# Shaping an antibody against a bacterial DUF302 protein

A surface that mixes acids, bases and small nonpolar residues sets an antibody a chemical problem: it must cover the nonpolar parts while accommodating charges of both signs. The site considered here, a loop and neighbouring helices on a bacterial DUF302 domain-containing protein, is such a surface. All structures and binding effects below come from computation, not experiment.

Target sequence: MSQFTFAVTSPEGFDATVARVTEALKDEGFGVLTTIDVAATLKAKLGLERSPYIILGACNPQFAHQALEAEPDIGALLPCNVVVREEAEGKVGVLFMDPAAVLGMVANPDVERLGNEVAAKLRRVAEALSA

Starting antibody Fv: VH: EVQLQQSGPELVQPGASVKISCKTSGYTFINLLIHWVKQSHGKSLEWIGGISTVNGKTSYKQSFKDKATLTVDKSSSTAYMELNSLTSEDSAVYYCATRNFLYWGQGTLVTVSA VL: DILLTQSPAILSVSPGERVSFSCRASQSVDIVLHWFQQRINGSPRLLIEYAKTLASGIPSRFSGSGSGTDFTLTINSVESEDIADYYCQQLKDYPYTFGSGTKLEIK

Here is the predicted structure of the unmutated complex.
Amino acid sequence: MSQFTFAVTSPEGFDATVARVTEALKDEGFGVLTTIDVAATLKAKLGLERSPYIILGACNPQFAHQALEAEPDIGALLPCNVVVREEAEGKVGVLFMDPAAVLGMVANPDVERLGNEVAAKLRRVAEALSA
Amino acid sequence: EVQLQQSGPELVQPGASVKISCKTSGYTFINLLIHWVKQSHGKSLEWIGGISTVNGKTSYKQSFKDKATLTVDKSSSTAYMELNSLTSEDSAVYYCATRNFLYWGQGTLVTVSA
Amino acid sequence: DILLTQSPAILSVSPGERVSFSCRASQSVDIVLHWFQQRINGSPRLLIEYAKTLASGIPSRFSGSGSGTDFTLTINSVESEDIADYYCQQLKDYPYTFGSGTKLEIK
Repeated sequence: MSQFTFAVTSPEGFDATVARVTEALKDEGFGVLTTIDVAATLKAKLGLERSPYIILGACNPQFAHQALEAEPDIGALLPCNVVVREEAEGKVGVLFMDPAAVLGMVANPDVERLGNEVAAKLRRVAEALSA
Repeated sequence: EVQLQQSGPELVQPGASVKISCKTSGYTFINLLIHWVKQSHGKSLEWIGGISTVNGKTSYKQSFKDKATLTVDKSSSTAYMELNSLTSEDSAVYYCATRNFLYWGQGTLVTVSA
Repeated sequence: DILLTQSPAILSVSPGERVSFSCRASQSVDIVLHWFQQRINGSPRLLIEYAKTLASGIPSRFSGSGSGTDFTLTINSVESEDIADYYCQQLKDYPYTFGSGTKLEIK
């Protein structure tokens, strides 16, 4: 497992998991502002076939506002990405950006505190997805 | 992996100042937020404050604002804490820590002799 | 400041026993509560982050639970190397604060 993420395995299929992730994020105050379908994009651009892989750009507006006030350039590290992908054996994984690691690159005390709060929310989302 | 190496033990007189160093090494991408923690004998751990190794931005616990001064030297990846106007109540082991307290230095014993 | 109260101050158990450490916060810290081990003459070592997530390299006999104000660290089968002081820490709000600690002794 990478040092900048945390992950769970979903008991459901890919499409159902995307729907559940979106709902769980919403319950914690995150809206999905962007969606990148990596498998579809690589097929369209390069003709490559691969397993399903989608990137959800999740945003909590109150967190984003406070972070931008504390560190105007932090937008380069936002939004909080959540990946849903098919893995080996047909299992569906959900992978979260770890705010403590990623936002720690900013080395700003106010951002660290905000990152701890976001991490708590994203870990609850992850827990809700595991079975 | 980040390693934090602190300066050695200090024996100092009341009223003096001491400056403790905390050098980072190992895997480190760019920037760290270095925290300092006090542990008096037989007492709990107490957060003193933190400092950015990028730009020196600080945060202090209010009770330490006039006691401790945190600084950094980015070129050597070293953080410093200076304790001023030392009294016997400042005798403690002082730690640096980073990555949200994942990595800790070995501690620096400061003894203020009466 | 958020006060963390740990109880009991000392736990005395035999090897192989299950032991639990309590940490109570004066106000909610959500799940932003971490647990540390400190052996004699050693630095604090992170055991549990965010109430229940085991830190890398920590044995599975350690576990954590709780949210809000009431938290528990558990060792399901104590080993002699677990002789140490155990601290909780909240990182919800500045100033970050630690509990008073619980000393684990092995009979």

Residues are numbered sequentially along each chain, not by an antibody convention. Each round makes swaps in the template, the best design so far, and is compared with it.

## Round 1: Heavy-chain L33F + light-chain L91M + K92Y + Y94S

Heavy-chain Leu33 rests on target Pro109 and Glu112. Light-chain Leu91 hydrogen-bonds through its backbone to target Asn116, Lys92 grazes Arg113, and Tyr94 covers Pro109 and bonds to its backbone.

Computed for these swaps: weaker binding, so the template stands. Met91 and Tyr92 behave like their predecessors, but Phe33 leaves Glu112 and Ser94 has no lasting contact. Lost packing may contribute, though no swap is isolated.

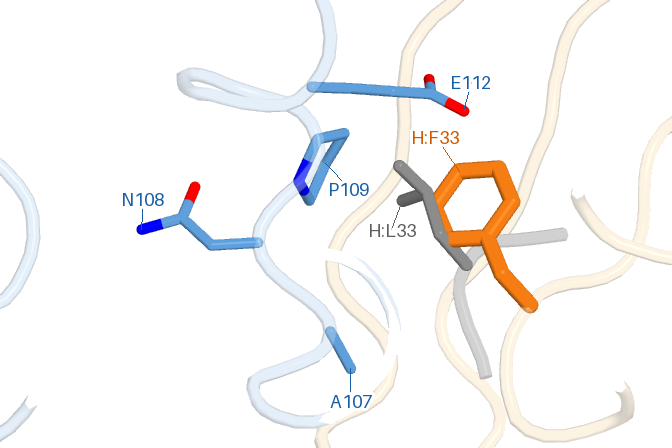
Heavy-chain L33F near target Pro109 and Glu112, with the old side chain gray, the new one orange and target residues blue. The close-ups each come from a single predicted structure, whose polar contacts are dashed; the text follows the consensus of the predictions, so the two can differ.

## Round 2: Light-chain K92Y

Light-chain Lys92, which grazes target Arg113, now changes alone. The model suggests that affinity stays about where it was, and the template stands. Tyr92 is equally peripheral, so it probably does not explain round 1.

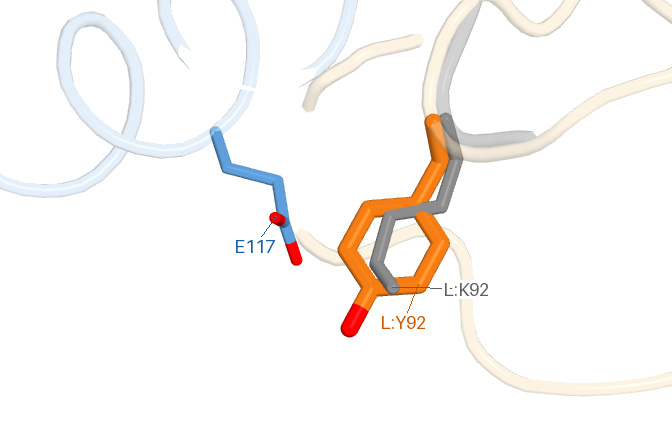
Light-chain K92Y near target Glu117.

## Round 3: Heavy-chain N100Q

Heavy-chain Asn100, in CDR-H3, hydrogen-bonds to target Asn116. With this swap, the target is predicted to find the antibody a tighter partner, and the variant becomes the template.

Gln100 bonds to the backbone of target Ala100 and lies against Glu112, while light-chain Tyr96 takes over Asn116. One extra methylene apparently lets the amide reach a new partner.

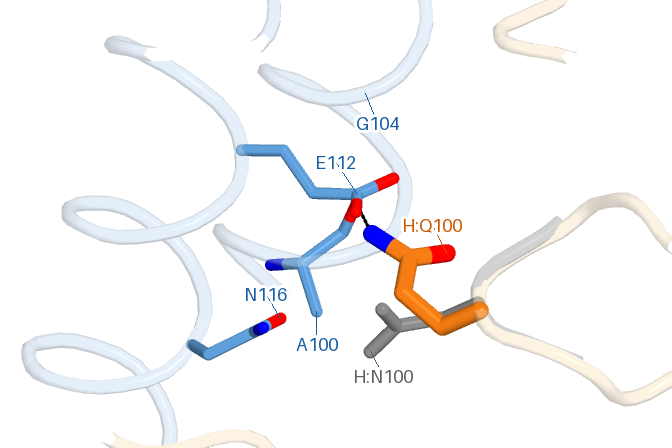
Heavy-chain N100Q among target Ala100, Gly104, Glu112 and Asn116.

## Round 4: Light-chain D30Y

Light-chain Asp30, in CDR-L1, forms a salt bridge with target Arg124. Computed for D30Y: essentially unaltered binding, so Asp30 stays.

Tyr30 hydrogen-bonds to target Glu28 and Arg124 and lies across Ala120, Lys121 and Arg124. The broader contact may merely repay the lost charge pair.

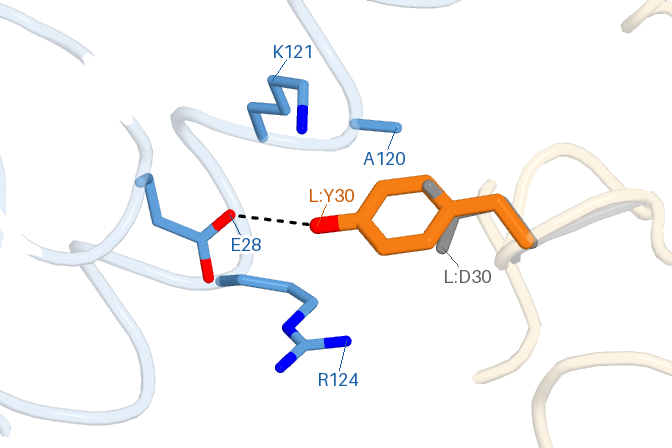
Light-chain D30Y beside target Glu28, Ala120, Lys121 and Arg124.

## Round 5: Heavy-chain V54L + K57N + light-chain D93Y + Y94R

Heavy-chain Val54 skims target Val106 and Ala107, while Lys57 engages Asn108, Pro109 and Asp110. Light-chain Asp93 pairs with target Arg113, and Tyr94 covers Pro109 and Arg113.

The model suggests lower affinity, and the template stands. Leu54 remains marginal, and Asn57 and Tyr93 disengage. Arg94 keeps Pro109 and pairs with Asp110, but this seemingly cannot offset the lost salt bridges and hydrogen bonds.

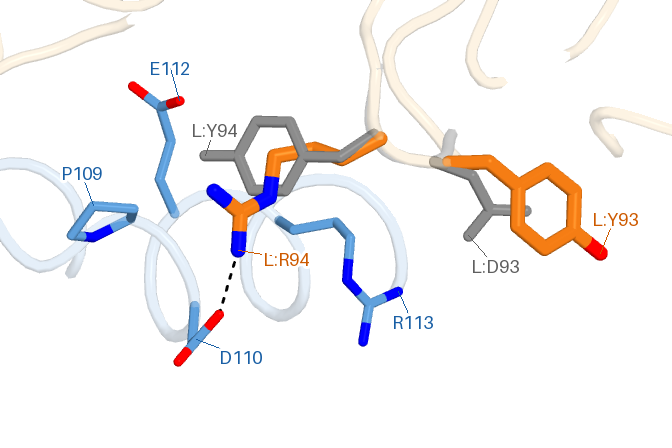
Light-chain D93Y + Y94R near target Pro109, Asp110, Glu112 and Arg113.

## Round 6: Heavy-chain K57N + Q100N + light-chain L91I + Y94S

Heavy-chain Lys57 holds target Asn108 through Asp110, and Gln100 reaches Ala100. Light-chain Leu91 bonds to target Asn116, and Tyr94 covers Pro109.

The target is expected to find this variant a looser partner, so it is dropped. Asn100 returns to Asn116, and Ile91 keeps its backbone bond. Asn57 and Ser94 both release Pro109, a plausible but unisolated cause.

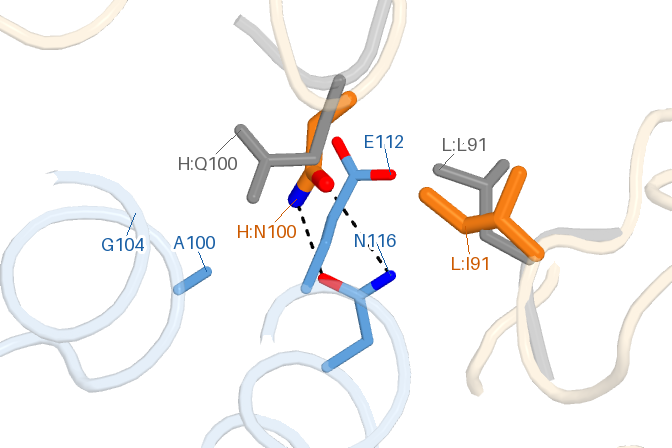
Heavy-chain Q100N + light-chain L91I near target Ala100, Glu112 and Asn116.

## Round 7: Light-chain Y50R

Light-chain Tyr50, in CDR-L2, lies on target Ala119, Ala120 and Arg123. Computed for Y50R: much weaker binding, so Tyr50 stays.

Arg50 abandons the alanines and puts positive charge beside Arg123, which loses its salt bridge to light-chain Glu49. Repulsion and poorer packing probably both contribute.

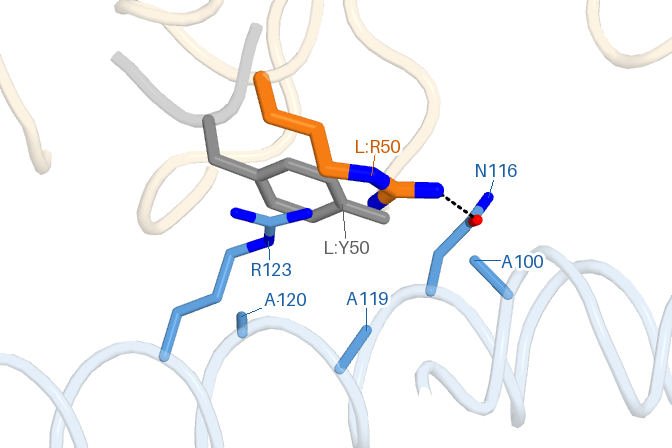
Light-chain Y50R facing target Ala119, Ala120 and Arg123.

## Round 8: Heavy-chain I30T + Q100N + light-chain K92Y + Y94L

Heavy-chain Ile30 has no lasting contact, while Gln100 bonds to target Ala100. Light-chain Lys92 grazes target Arg113, and Tyr94 covers Pro109 and Arg113.

The model suggests that affinity stays roughly where it was, and the template stands. Thr30 remains uninvolved, Asn100 returns to Asn116, and Leu94 only brushes the target. Tyr92 gains packing on Glu117 and a backbone bond to Arg113, perhaps compensating. Neither Gln100 nor Tyr94 appears indispensable.

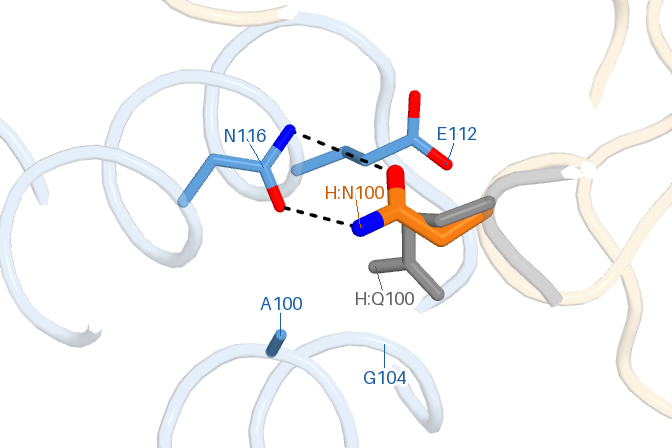
Heavy-chain Q100N among target Ala100, Gly104, Glu112 and Asn116.

## Round 9: Light-chain D30G + L91G + Y94N + Y96D

Light-chain Asp30 pairs with target Arg124, Leu91 bonds to Asn116, Tyr94 covers Pro109, and Tyr96 bonds to Glu112 and Asn116.

The target is predicted to find this variant a far looser partner, and it is dropped. No reliable bound arrangement emerges, so explanations are conjecture: glycines may loosen the loops, and Asp96 could repel Glu112.

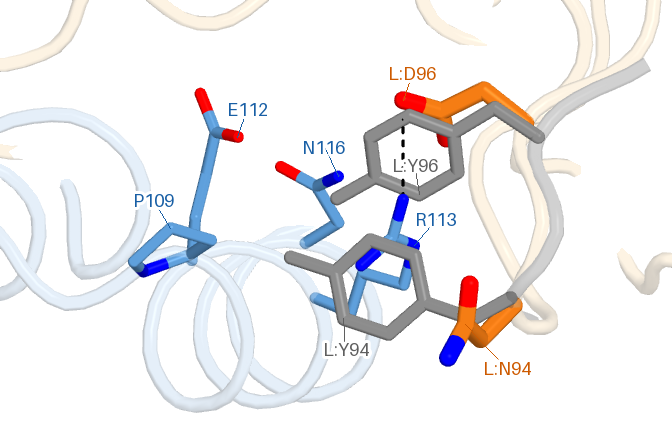
Light-chain Y94N + Y96D with target Pro109, Glu112, Arg113 and Asn116.

## Round 10: Heavy-chain T58K

Heavy-chain Thr58, in CDR-H2, just reaches target Pro109. Computed for T58K: nearly unaltered binding, so Thr58 stays. Lys58 is similarly marginal, which probably leaves its charge little to do.

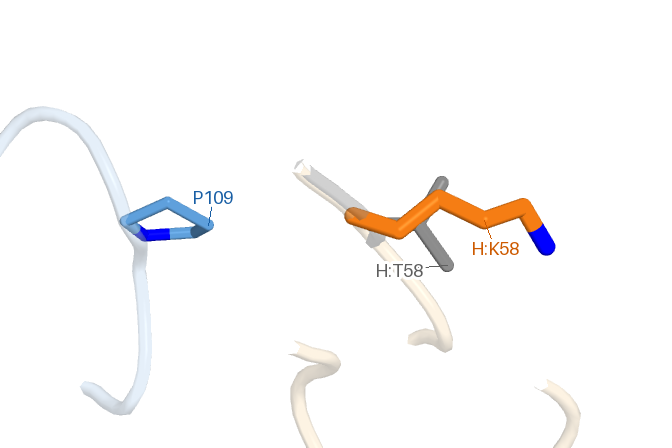
Heavy-chain T58K near target Pro109.

## Round 11: Light-chain Y50K

Light-chain Tyr50 covers target Ala119, Ala120 and Arg123. The model suggests that Y50K leaves affinity far lower than before, and the template stands.

Lys50 touches Ala119 and Arg123 but loses Ala120, and light-chain Glu49 again loses its salt bridge. Like arginine, lysine seems ill suited to a nonpolar patch bordered by positive charge.

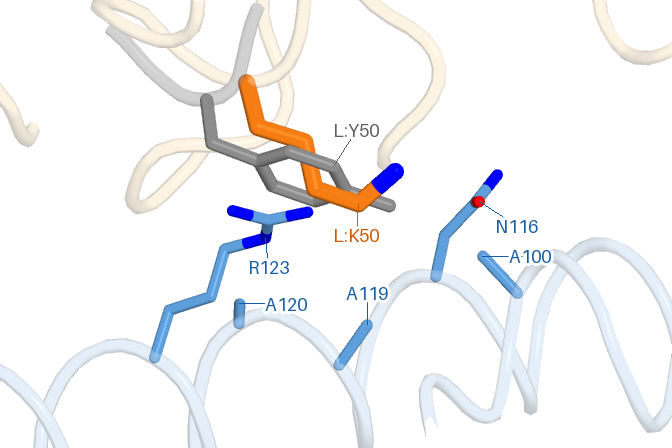
Light-chain Y50K facing target Ala119, Ala120 and Arg123.

## Round 12: Heavy-chain S52W

Heavy-chain Ser52, in CDR-H2, touches target Ala107 and bonds to its backbone. With tryptophan here, the target is predicted to find the antibody a tighter partner, and the variant becomes the template.

Trp52 spreads over target Met105 through Pro109 and Glu112, hydrogen-bonding to the backbone at Gly104 and Val106. Indole offers both a broad face and a hydrogen-bond donor, which apparently outweighs the bonds that heavy-chain Asn31 and His35 lose.

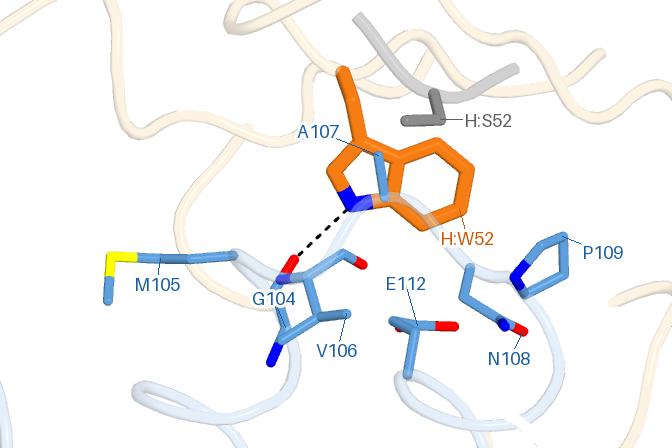
Heavy-chain S52W along target Gly104 through Pro109 and Glu112.

## Round 13: Heavy-chain L33I

Heavy-chain Leu33 now rests only on target Glu112. Computed for L33I: weaker binding, so Leu33 stays. Ile33 keeps Glu112 and adds Gly104, so the contacts do not explain the decline.

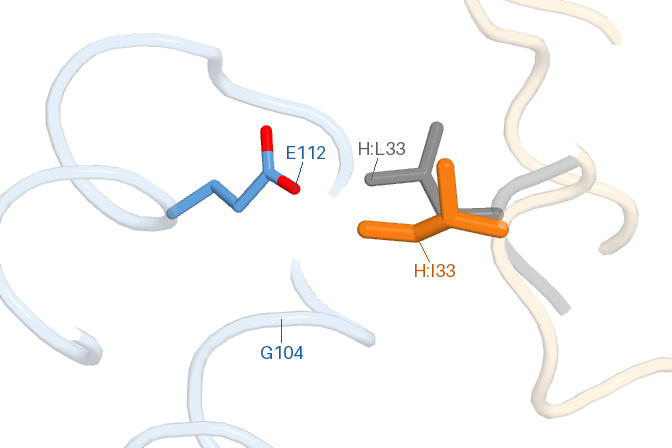
Heavy-chain L33I beside target Gly104 and Glu112.

## Round 14: Heavy-chain R99F + light-chain Y50F + T53V + L91R

Heavy-chain Arg99 touches target Gln3 and bonds to its backbone. Light-chain Tyr50 covers target Ala119, Ala120 and Arg123, Thr53 grazes Arg123, and Leu91 bonds to Asn116.

The model suggests higher affinity, and this variant becomes the template. Phe99 packs against Gln3, Phe50 preserves the ring's contacts, Val53 settles on Arg123, and Arg91 retains the backbone bond. Heavy-chain Gln100 trades its hydrogen bond for packing on target Ala101. Better nonpolar contact may help, but no single swap can be credited.

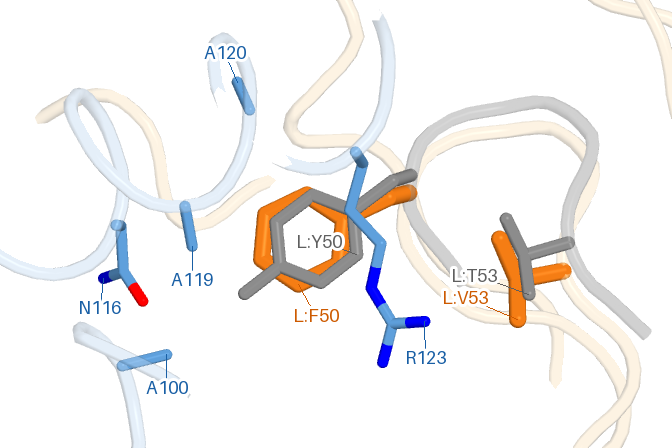
Light-chain Y50F + T53V near target Ala119, Ala120 and Arg123.

## What the target wants

The best design carries heavy-chain S52W + R99F + N100Q and light-chain Y50F + T53V + L91R. It is predicted to bind far better than the starting antibody, with a confidently modelled interface.

Final sequence: VH: EVQLQQSGPELVQPGASVKISCKTSGYTFINLLIHWVKQSHGKSLEWIGGIWTVNGKTSYKQSFKDKATLTVDKSSSTAYMELNSLTSEDSAVYYCATFQFLYWGQGTLVTVSA VL: DILLTQSPAILSVSPGERVSFSCRASQSVDIVLHWFQQRINGSPRLLIEFAKVLASGIPSRFSGSGSGTDFTLTINSVESEDIADYYCQQRKDYPYTFGSGTKLEIK

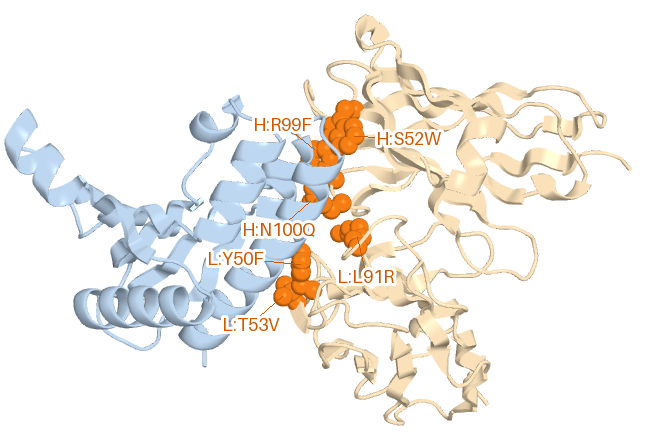
The final complex, with the target pale blue, the antibody pale orange and side chains that differ from the start as orange spheres.

The predictions favor two aromatic anchors: heavy-chain Trp52 over target Gly104 through Pro109, and an uncharged ring at light-chain position 50 over Ala119, Ala120 and Arg123. They also prefer glutamine to asparagine at heavy-chain position 100, and leucine to isoleucine at 33.

Between the anchors, light-chain Tyr94 and Tyr96 engage target Pro109, Glu112 and Asn116, though neither is tested alone. Light-chain position 91 bonds through its backbone and accommodates varied side chains. Light-chain Asp30, Glu49 and Lys52 complement target Arg124, Arg123 and Glu127, respectively.

The predictions disfavor positive charge at light-chain position 50 and stripping several polar or aromatic contacts at once. Added contacts alone, as with light-chain Tyr30, do not guarantee a predicted gain.